Scientist: The target is a rhodanese domain-containing protein from Gammaproteobacteria: MLDMKRHLILSQGMTLALSWLVSLSVLAAGPSAETVEGAKTIDAQEAKALWLKGAAFIDTRSSSDWETGRIPGALHINVKNPEFNPNYIGQYVAKDQPVVSYCNAELCHRAQKGAELLVKFGYTQVYYFRLGFPSWKNAQFPYE

The starting minibinder has 67 residues: SVRRLLERFLRLQPGDPSAGYNAAFQRYAREGDPEGMQEILDLYEQDPKRHAALVEVFRAHLAEARR

Backbone model:
């Protein structure tokens, strides 16, 4: 009697904990963060102003996204790839140069991760273009 | 030389030369070298893969650097 009740309680507790973990995973896979510590979150108008001033743009997306269109002059460095490291990025972008991390819209976490890594790598002017390439196109800015 | 810097940058992303031109142009801009910027712009204007809007960005930036 007592052992069966303890088994049932433990079984229900593990089931509830597993359900809670699944719910937490769904929340973690939601929208990208609105801010990144050490970076400035920017919109498409601010991104265009930086682009006109020669800021470096890093396209953090997959090759298939890159092939469908990109911000002109952007560096394609997939944030999930080993090339996203300070030695490789440093060949193109100096630590004090303004640098913009972008991907697709708010459900794409690559721009957030790119901005976080650039801050960690010691870049001093990091810009987080959260709404990314779709918002650039919606603003009717040039793309290739 | 300008050409050697550009050739290095173009090799890092050979399928899209605009990134290499932009990186080289901005390197000279950061060094305060408008003649280097002009040489990159002249080469980019002759590249069949150039993007017209990026050419305009280079022209505006070079004009500002020369003020």
């Amino acid at each position: 009697m007592l052992d069966m009740k303890r088994h049932l309680i433990l079984s229900q507790g593990m089931t509830l904990a597993l359900s809670w973990l699944v719910s937490l995973s769904v929340l973690a896979a939601g929208p990208s963060a609105e801010t990144v510590e050490g970076a400035k979150t920017i919109d498409a108008q601010e991104a265009k102003a930086l682009w006109l001033k020669g800021a470096a743009f890093i396209d953090t997306r997959s090759s298939s996204d890159w092939e469908t269109g990109r911000i002109p002059g952007a560096l394609h460095i997939n944030v999930k790839n080993p090339e996203f490291n300070p030695n490789y990025i440093g060949q193109y972008v100096a630590k004090d140069q303004p640098v913009v991390s972008y991907c697709n819209a708010e459900l794409c976490h690559r721009a957030q991760k790119g901005a976080e890594l650039l801050v960690k790598f010691g870049y001093t002017q990091v810009y987080y273009f959260r709404l990314g390439f779709p918002s650039w196109k919606n603003a009717q800015f040039p793309y290739e | 030389s300008v050409r050697r810097l550009l050739e290095r940058f173009l090799r890092l992303q050979p399928g899209d030369p605009s990134a290499g031109y932009n990186a080289a142009f901005q390197r000279y801009a950061r060094e305060g070298d408008p003649e280097g910027m002009q040489e990159i712009l002249d080469l980019y204007e002759q590249d069949p893969k150039r993007h017209a809007a990026l050419v305009e960005v280079f022209r505006a930036h070079l004009a500002e650097a020369r003020r």

Where do they meet?

Colleague: The structures here are computed, so every effect on binding is a prediction rather than a measurement. The binder's Leu12, Ala23 and Arg27 meet the target helix bearing Gln91 and Tyr92, while its Gln13, Ala19 and Leu54 line the target loop from Pro72 to His76. Other contacts reach the target's Trp51, Leu52, Gly54 and Trp66, and loops carrying its acidic Asp96 and Glu144.

Scientist: What happens if the binder changes phenylalanine 9 to tyrosine and arginine 30 to glutamate?

Colleague: That is a large predicted loss. Phe9 in helix 1 only grazes the target, but Arg30 in helix 2 forms a salt bridge with target Asp96. The mutant has no reliable placement. Glutamate facing aspartate may repel, though the two mutations aren't separated.

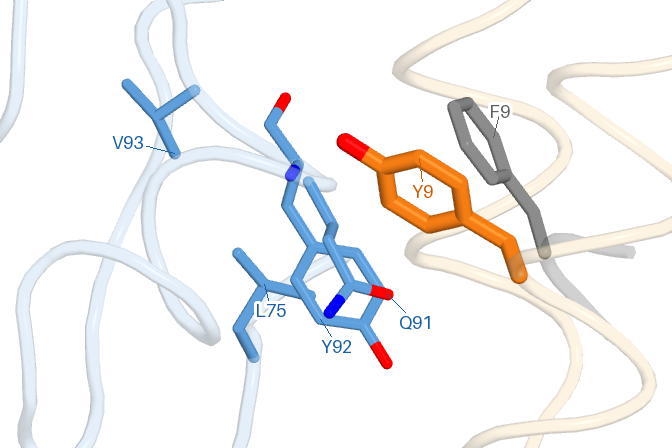
Phenylalanine 9 to tyrosine near target Gln91 and Tyr92, with the old side chain gray, the new one orange and target residues blue. Only one of the repeated predictions is pictured each time, with dashes for its possible hydrogen bonds; the description keeps to bonds found in a majority of the models.

Scientist: How about arginine 8 to histidine, aspartate 16 to glutamate, valine 57 to isoleucine and histidine 61 to phenylalanine?

Colleague: This design is expected to be a much weaker binder. Originally, Val57 in helix 4 rests against target Trp51 and Leu52, and loop residue Asp16 against target Trp66, while Arg8 and His61 are peripheral. Extra bulk on helix 4 might crowd the site, but there is no dependable complex to check.

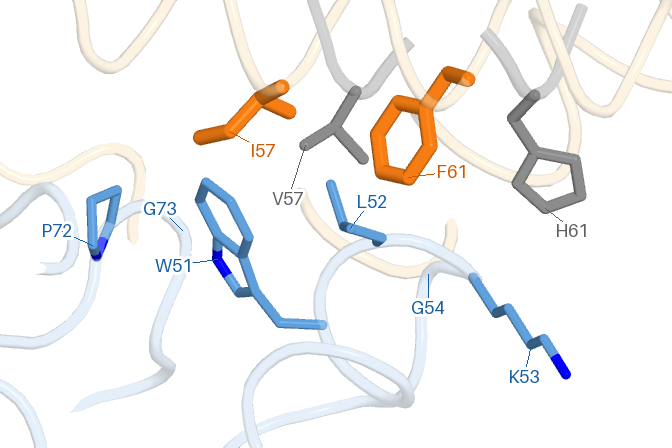
Valine 57 to isoleucine and histidine 61 to phenylalanine, beside target Trp51, Leu52 and Lys53.

Scientist: And leucine 12 to phenylalanine, glutamine 13 to histidine, alanine 19 to valine and glutamine 26 to glutamate?

Colleague: The modelled interface deteriorates sharply. All four are contact positions: Leu12 lies against target Gln91 and Tyr92, Gln13 hydrogen-bonds to the target backbone at Ala74 and His76, Ala19 meets target Leu75, and Gln26 covers target Gly54. The new arrangement is uncertain, and no single mutation can be blamed.

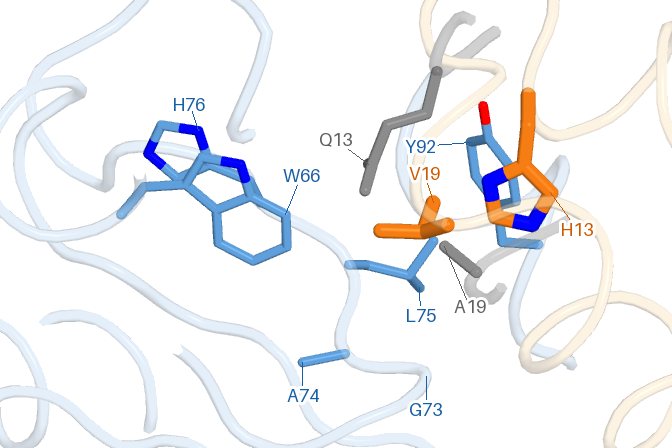
Glutamine 13 to histidine and alanine 19 to valine, laid onto the earlier pose near target Ala74, Leu75 and His76.

Scientist: What about phenylalanine 9 to histidine, leucine 12 to tryptophan, alanine 53 to leucine and valine 57 to serine?

Colleague: Together they are predicted to weaken binding greatly, leaving no trustworthy pose. Tryptophan may be too large for Leu12's place against target Tyr92. In helix 4, leucine enlarges a small contact with target Pro142, and serine offers target Trp51 less nonpolar surface than valine.

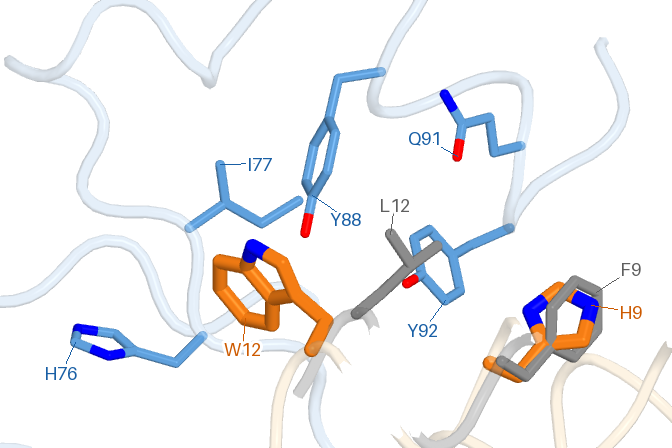
Leucine 12 to tryptophan and phenylalanine 9 to histidine, with target Tyr88, Gln91 and Tyr92.

Scientist: Suppose the mutations are glutamine 13 to isoleucine, serine 18 to histidine, alanine 19 to tryptophan and arginine 30 to lysine?

Colleague: Again the predicted loss is large, and the binder cannot be placed with confidence. Isoleucine can't make Gln13's side-chain hydrogen bonds to the target backbone, and tryptophan needs far more room than Ala19 beside target Leu75. Either could contribute. Ser18 makes little contact beforehand, and lysine keeps the positive charge.

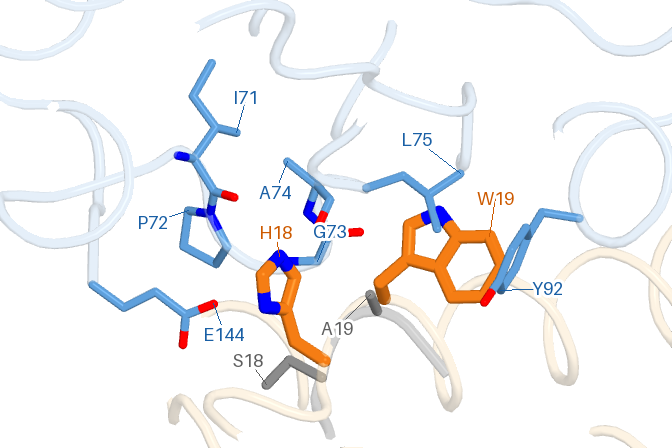
Alanine 19 to tryptophan and serine 18 to histidine, overlaid on the earlier pose near target Gly73, Leu75 and Glu144.

Scientist: What of leucine 12 to alanine, glutamine 26 to serine, arginine 27 to isoleucine and arginine 30 to valine?

Colleague: A far weaker binder is expected, with no clear binding position. The original arginines hydrogen-bond to the backbone of target Gln91 and pair with target Asp96, which nonpolar side chains cannot do. Shortening the binder's Leu12 and Gln26 probably sacrifices packing too.

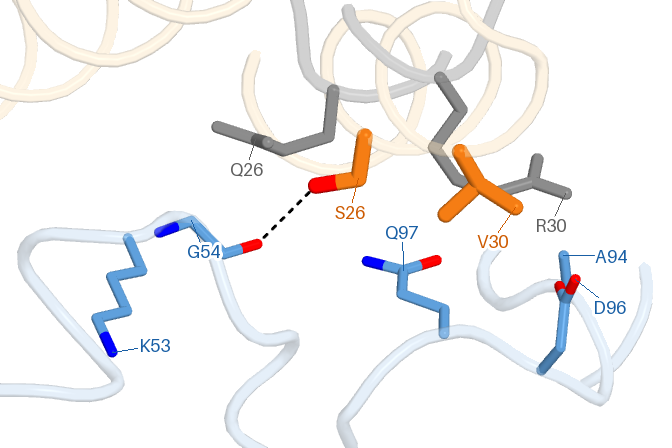
Arginine 30 to valine and glutamine 26 to serine, with target Gly54, Asp96 and Gln97.

Scientist: What does phenylalanine 58 to leucine do alone?

Colleague: It is predicted to weaken binding. Neither side chain at this helix 4 position consistently touches the target. Yet the binder loses contacts with target Trp66, Leu75 and His76, while its His51 gains a hydrogen bond to target Glu144. Phe58 may support the fold that positions those residues.

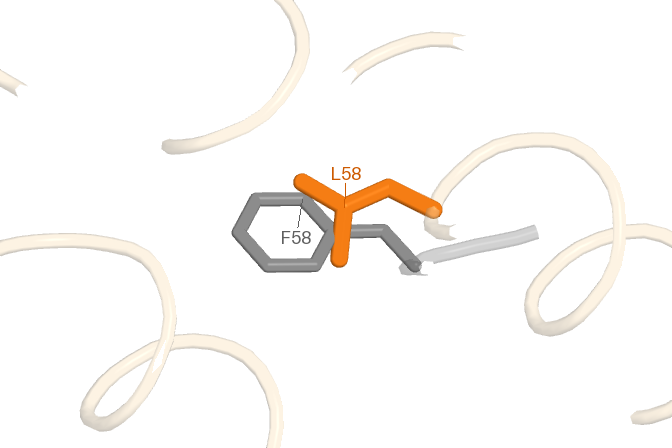
Phenylalanine 58 to leucine, with no target residue close enough to draw.

Scientist: And alanine 19 to isoleucine with asparagine 22 to leucine?

Colleague: The modelled interface deteriorates severely. In helix 2, Ala19 sits against target Leu75 and Asn22 skims target Ala55 and Gly73. Their replacements yield no credible complex. A branched side chain may not fit at position 19, although its effect isn't isolated.

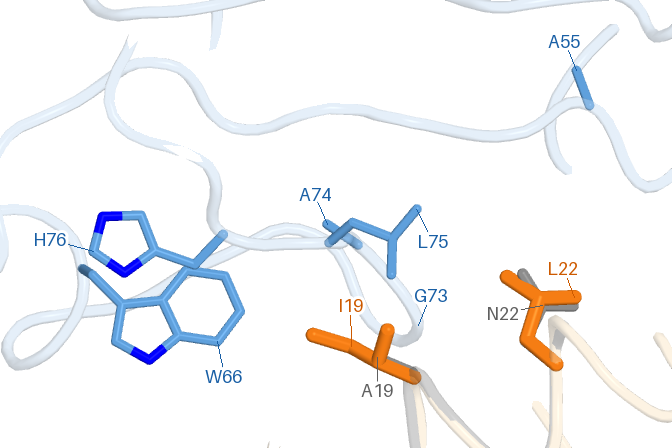
Alanine 19 to isoleucine and asparagine 22 to leucine, placed on the earlier pose near target Ala55, Gly73 and Leu75.

Scientist: How does leucine 54 to glutamine fare?

Colleague: This single mutation brings a large predicted loss. Leu54 in helix 4 packs against target Pro72, whereas glutamine only brushes target Trp51 and Gly73. The binder's Arg30 also loses contact with target Gln97. Proline's nonpolar ring likely suits leucine better than a polar amide.

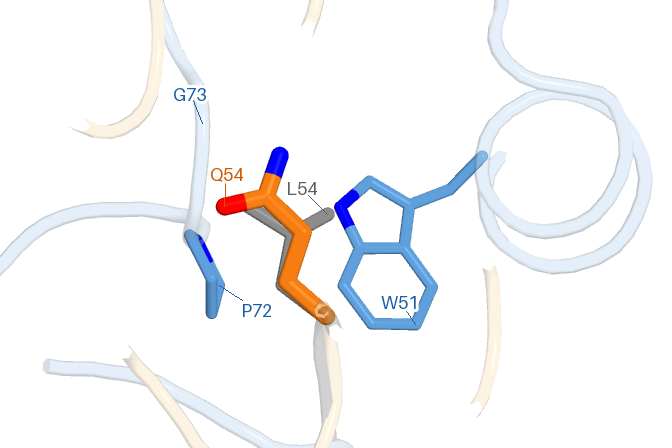
Leucine 54 to glutamine among target Trp51, Pro72 and Gly73.

Scientist: What about alanine 23 to serine, histidine 51 to valine, alanine 53 to leucine and leucine 54 to isoleucine?

Colleague: That design is expected to bind much more weakly, and its pose is unresolved. Valine can't reproduce the hydrogen bond from the binder's loop residue His51 to the backbone of target Tyr143. The other mutations reshape side chains resting on target Tyr92, Pro142 and Pro72, so several causes are possible. The starting sequence remains the working design.

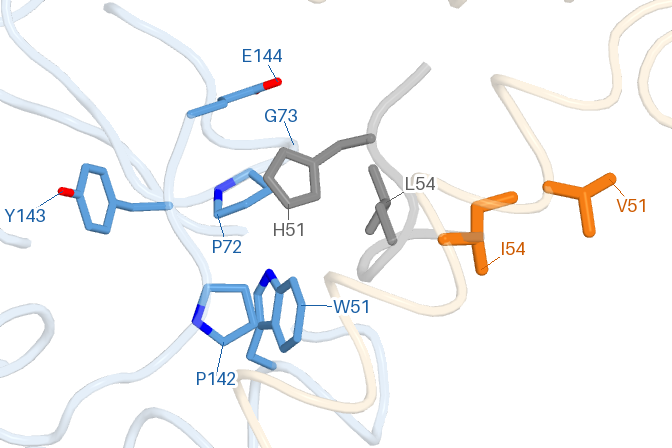
Histidine 51 to valine and leucine 54 to isoleucine, laid onto the earlier pose by target Pro72, Tyr143 and Glu144.

Scientist: And aspartate 16 to glutamate with histidine 51 to serine?

Colleague: The modelled interface improves, and this becomes the working design. Glu16 keeps the contact with target Trp66 and adds a salt bridge to target Arg70, plausibly through its longer reach, though it remains near target Glu144. Ser51 gives up histidine's packing and backbone hydrogen bond, while binder Asn22 settles against target Gly73. Neither mutation earns sole credit, and Glu16 also appears in an earlier design with a large predicted loss.

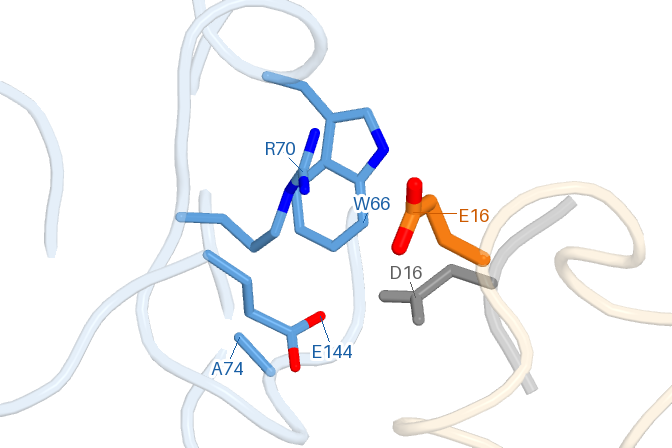
Aspartate 16 to glutamate, with target Trp66, Arg70 and Glu144.

Scientist: From there, what does glutamate 16 to asparagine do?

Colleague: It is predicted to strengthen binding, so it is carried forward. Asn16 loses the salt bridge but stays against target Trp66 and hydrogen-bonds to the backbone of target Ala74. A neutral amide probably also relieves repulsion from target Glu144. Elsewhere, the backbone of binder helix 1 gains hydrogen bonds to target Tyr88 and Tyr92, while some contacts lapse, including binder Arg27's bond to target Gln91.

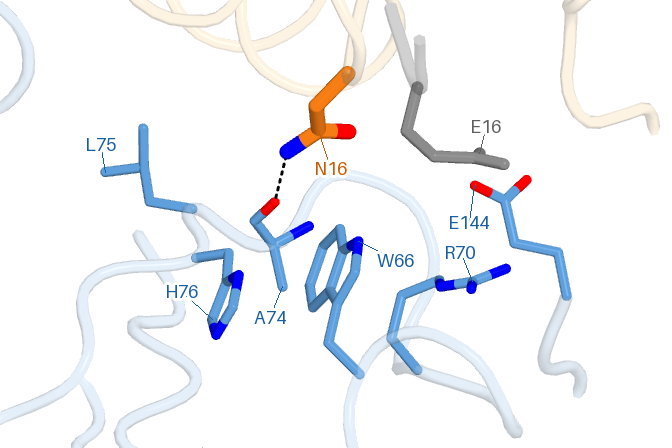
Glutamate 16 to asparagine, near target Trp66, Arg70, Ala74 and Glu144.

Scientist: What about serine 51 to tyrosine?

Colleague: That gives a predicted loss. In the working design, Ser51 now hydrogen-bonds to target Glu144. Tyrosine instead spreads across target Pro72 and Pro142 through Glu144, bonding to the backbone of Tyr143. Binder Gln13 trades packing against target Tyr92 for His76. These richer contacts don't explain the outcome.

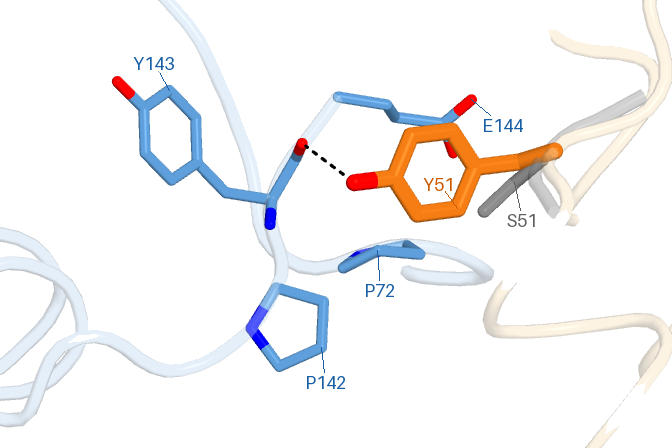
Serine 51 to tyrosine, beside target Pro72, Pro142, Tyr143 and Glu144.

Scientist: And glutamine 38 to arginine with alanine 52 to glutamate?

Colleague: Predicted binding is essentially unchanged, and neither is kept. These positions in helices 3 and 4 make no lasting target contact before or after, which may be why they tolerate new charges.

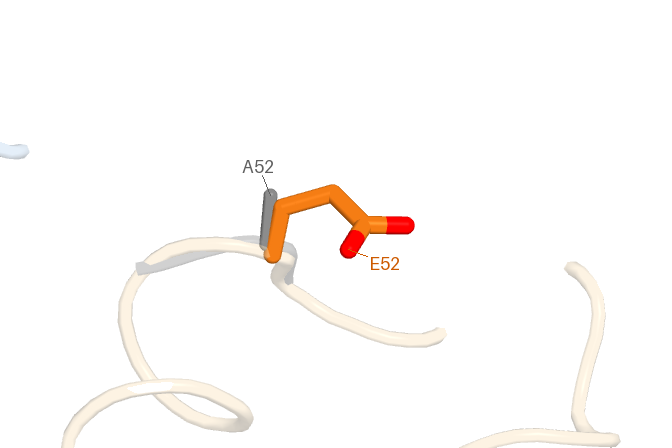
Alanine 52 to glutamate, with no target residue near enough to show.

Scientist: How about valine 2 to alanine, glutamine 38 to arginine, serine 51 to aspartate and histidine 61 to asparagine?

Colleague: This is expected to be a stronger binder, and all four enter the working design. Where His61 grazes target Lys53, Asn61 hydrogen-bonds to the backbone of target Leu52. Asp51 trades serine's hydrogen bond for packing against target Pro72 and Glu144, despite the like charge. Binder Ser18 gains a bond to target Glu144, and binder Arg27 regains its own to target Gln91. Positions 2 and 38 stay off the interface. The added hydrogen bonds may help, but no mutation is isolated.

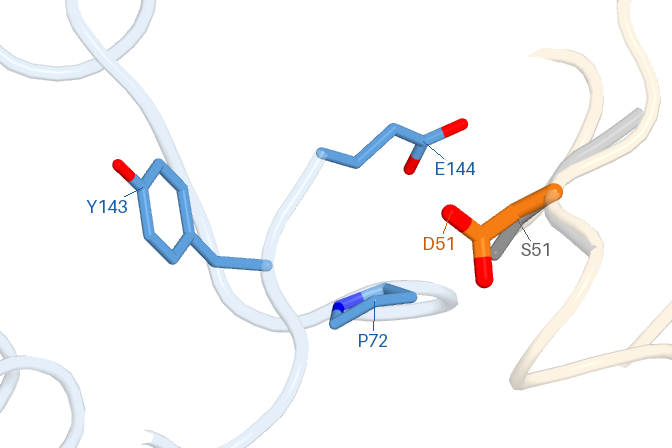
Serine 51 to aspartate, with target Pro72, Tyr143 and Glu144.

Scientist: What does alanine 23 to asparagine change?

Colleague: The modelled interface is about as good as before, so alanine stays. Both side chains lean on target Tyr92 from helix 2. An added contact between binder Asn22 and target Gly73 brings no evident benefit.

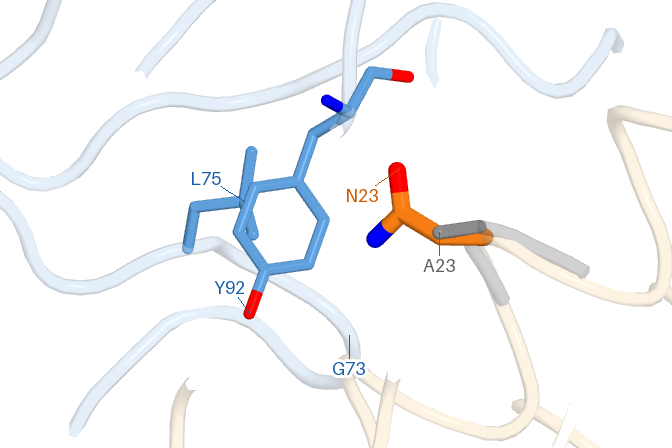
Alanine 23 to asparagine, near target Gly73, Leu75 and Tyr92.

Scientist: And phenylalanine 9 to glutamine, alanine 19 to lysine, glutamine 26 to tyrosine and arginine 30 to valine?

Colleague: They are predicted to weaken binding drastically, and no convincing pose emerges. The design removes the aromatic ring now lying against target Tyr92 and the charge paired with target Asp96. It also puts larger side chains where the binder meets target Leu75 and Gly54. Any of these could matter.

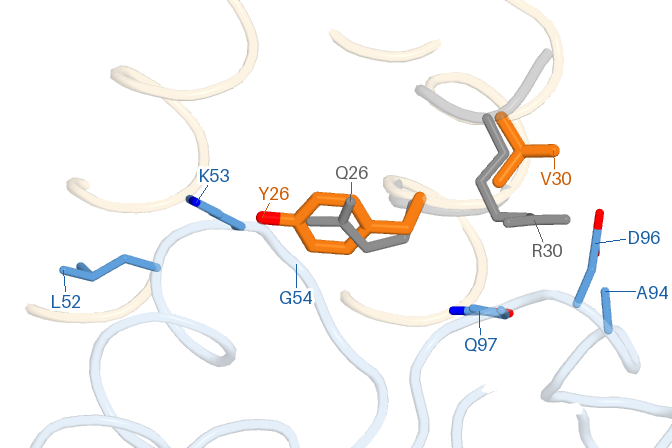
Glutamine 26 to tyrosine and arginine 30 to valine, overlaid on the earlier pose near target Gly54, Asp96 and Gln97.

Scientist: What about asparagine 16 to tryptophan, alanine 19 to asparagine, glutamine 26 to phenylalanine and asparagine 61 to arginine?

Colleague: A weaker binder is expected. Trp16 touches target Trp66 and Arg70 but lacks the hydrogen bond to target Ala74. Asn19 still meets target Leu75, while Phe26 and Arg61 add contacts with target Lys53. The missing bond, or a polar group against leucine, may outweigh those additions.

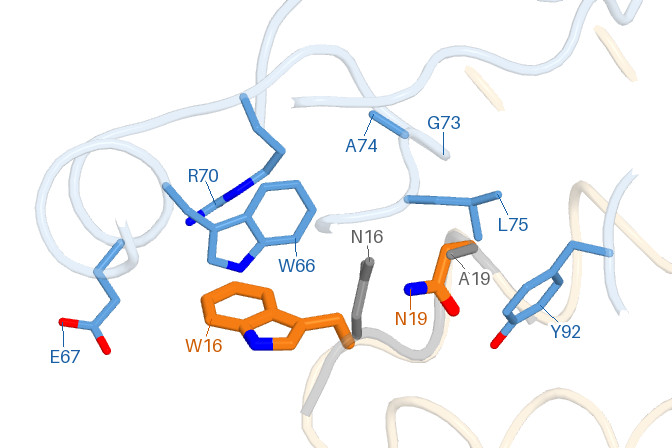
Asparagine 16 to tryptophan and alanine 19 to asparagine, with target Trp66, Arg70, Ala74 and Leu75.

Scientist: And arginine 27 to glutamine?

Colleague: There is no appreciable predicted gain or loss, and arginine stays. Gln27 in helix 2 loses the hydrogen bond to the backbone of target Gln91 without finding another stable contact, which suggests that bond contributes little.

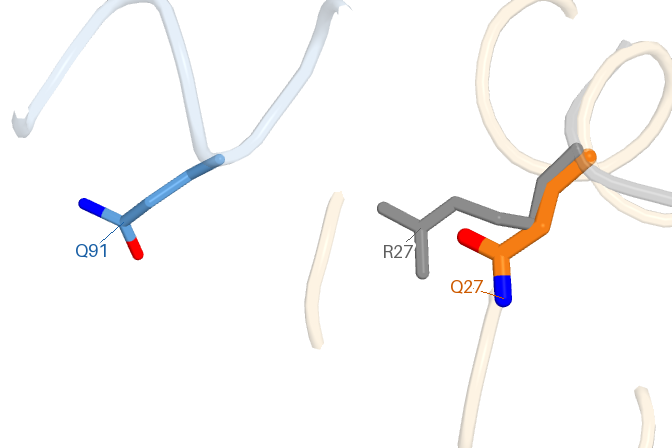
Arginine 27 to glutamine, beside target Gln91.

Scientist: Which design is best overall?

Colleague: The working design, expected to be a far stronger binder than the start, carries Ala2, Asn16, Arg38, Asp51 and Asn61: SARRLLERFLRLQPGNPSAGYNAAFQRYAREGDPEGMREILDLYEQDPKRDAALVEVFRANLAEARR

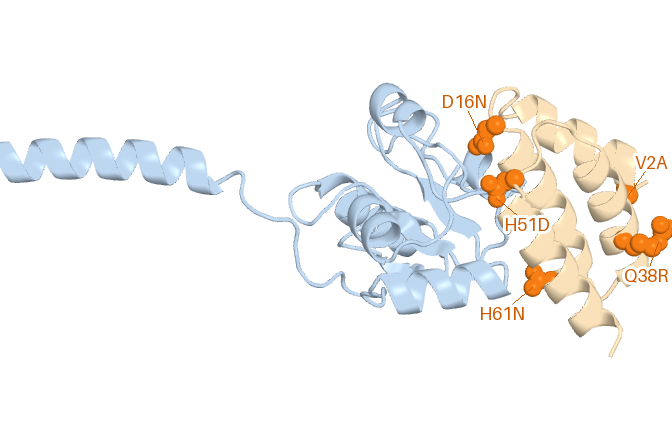
The final complex, with the target pale blue, the binder pale orange and side chains that differ from the start as orange spheres.

Scientist: So what does this target want from a binder?

Colleague: From single mutations, the predictions favor nonpolar Leu54 against target Pro72, neutral Asn16 bonding to the backbone of target Ala74, and Phe58 behind the interface. Binder positions 23 and 27 allow some variation.

The evidence from grouped mutations is less direct. It favors keeping Phe9 and Leu12 against target Tyr92, Gln13 for hydrogen bonds to target His76 and Tyr88, small Ala19 against target Leu75, Arg30 opposite target Asp96, and Val57 against target Trp51 and Leu52. A short polar side chain seems to suit binder position 51, and asparagine position 61.

The predictions argue against glutamine at binder position 54, leucine at 58 and tyrosine at 51, and more tentatively against bulk at 19 or losing the positive charge at 30. They appear to favor well-matched packing and hydrogen bonds to the target's backbone over simply adding larger side chains.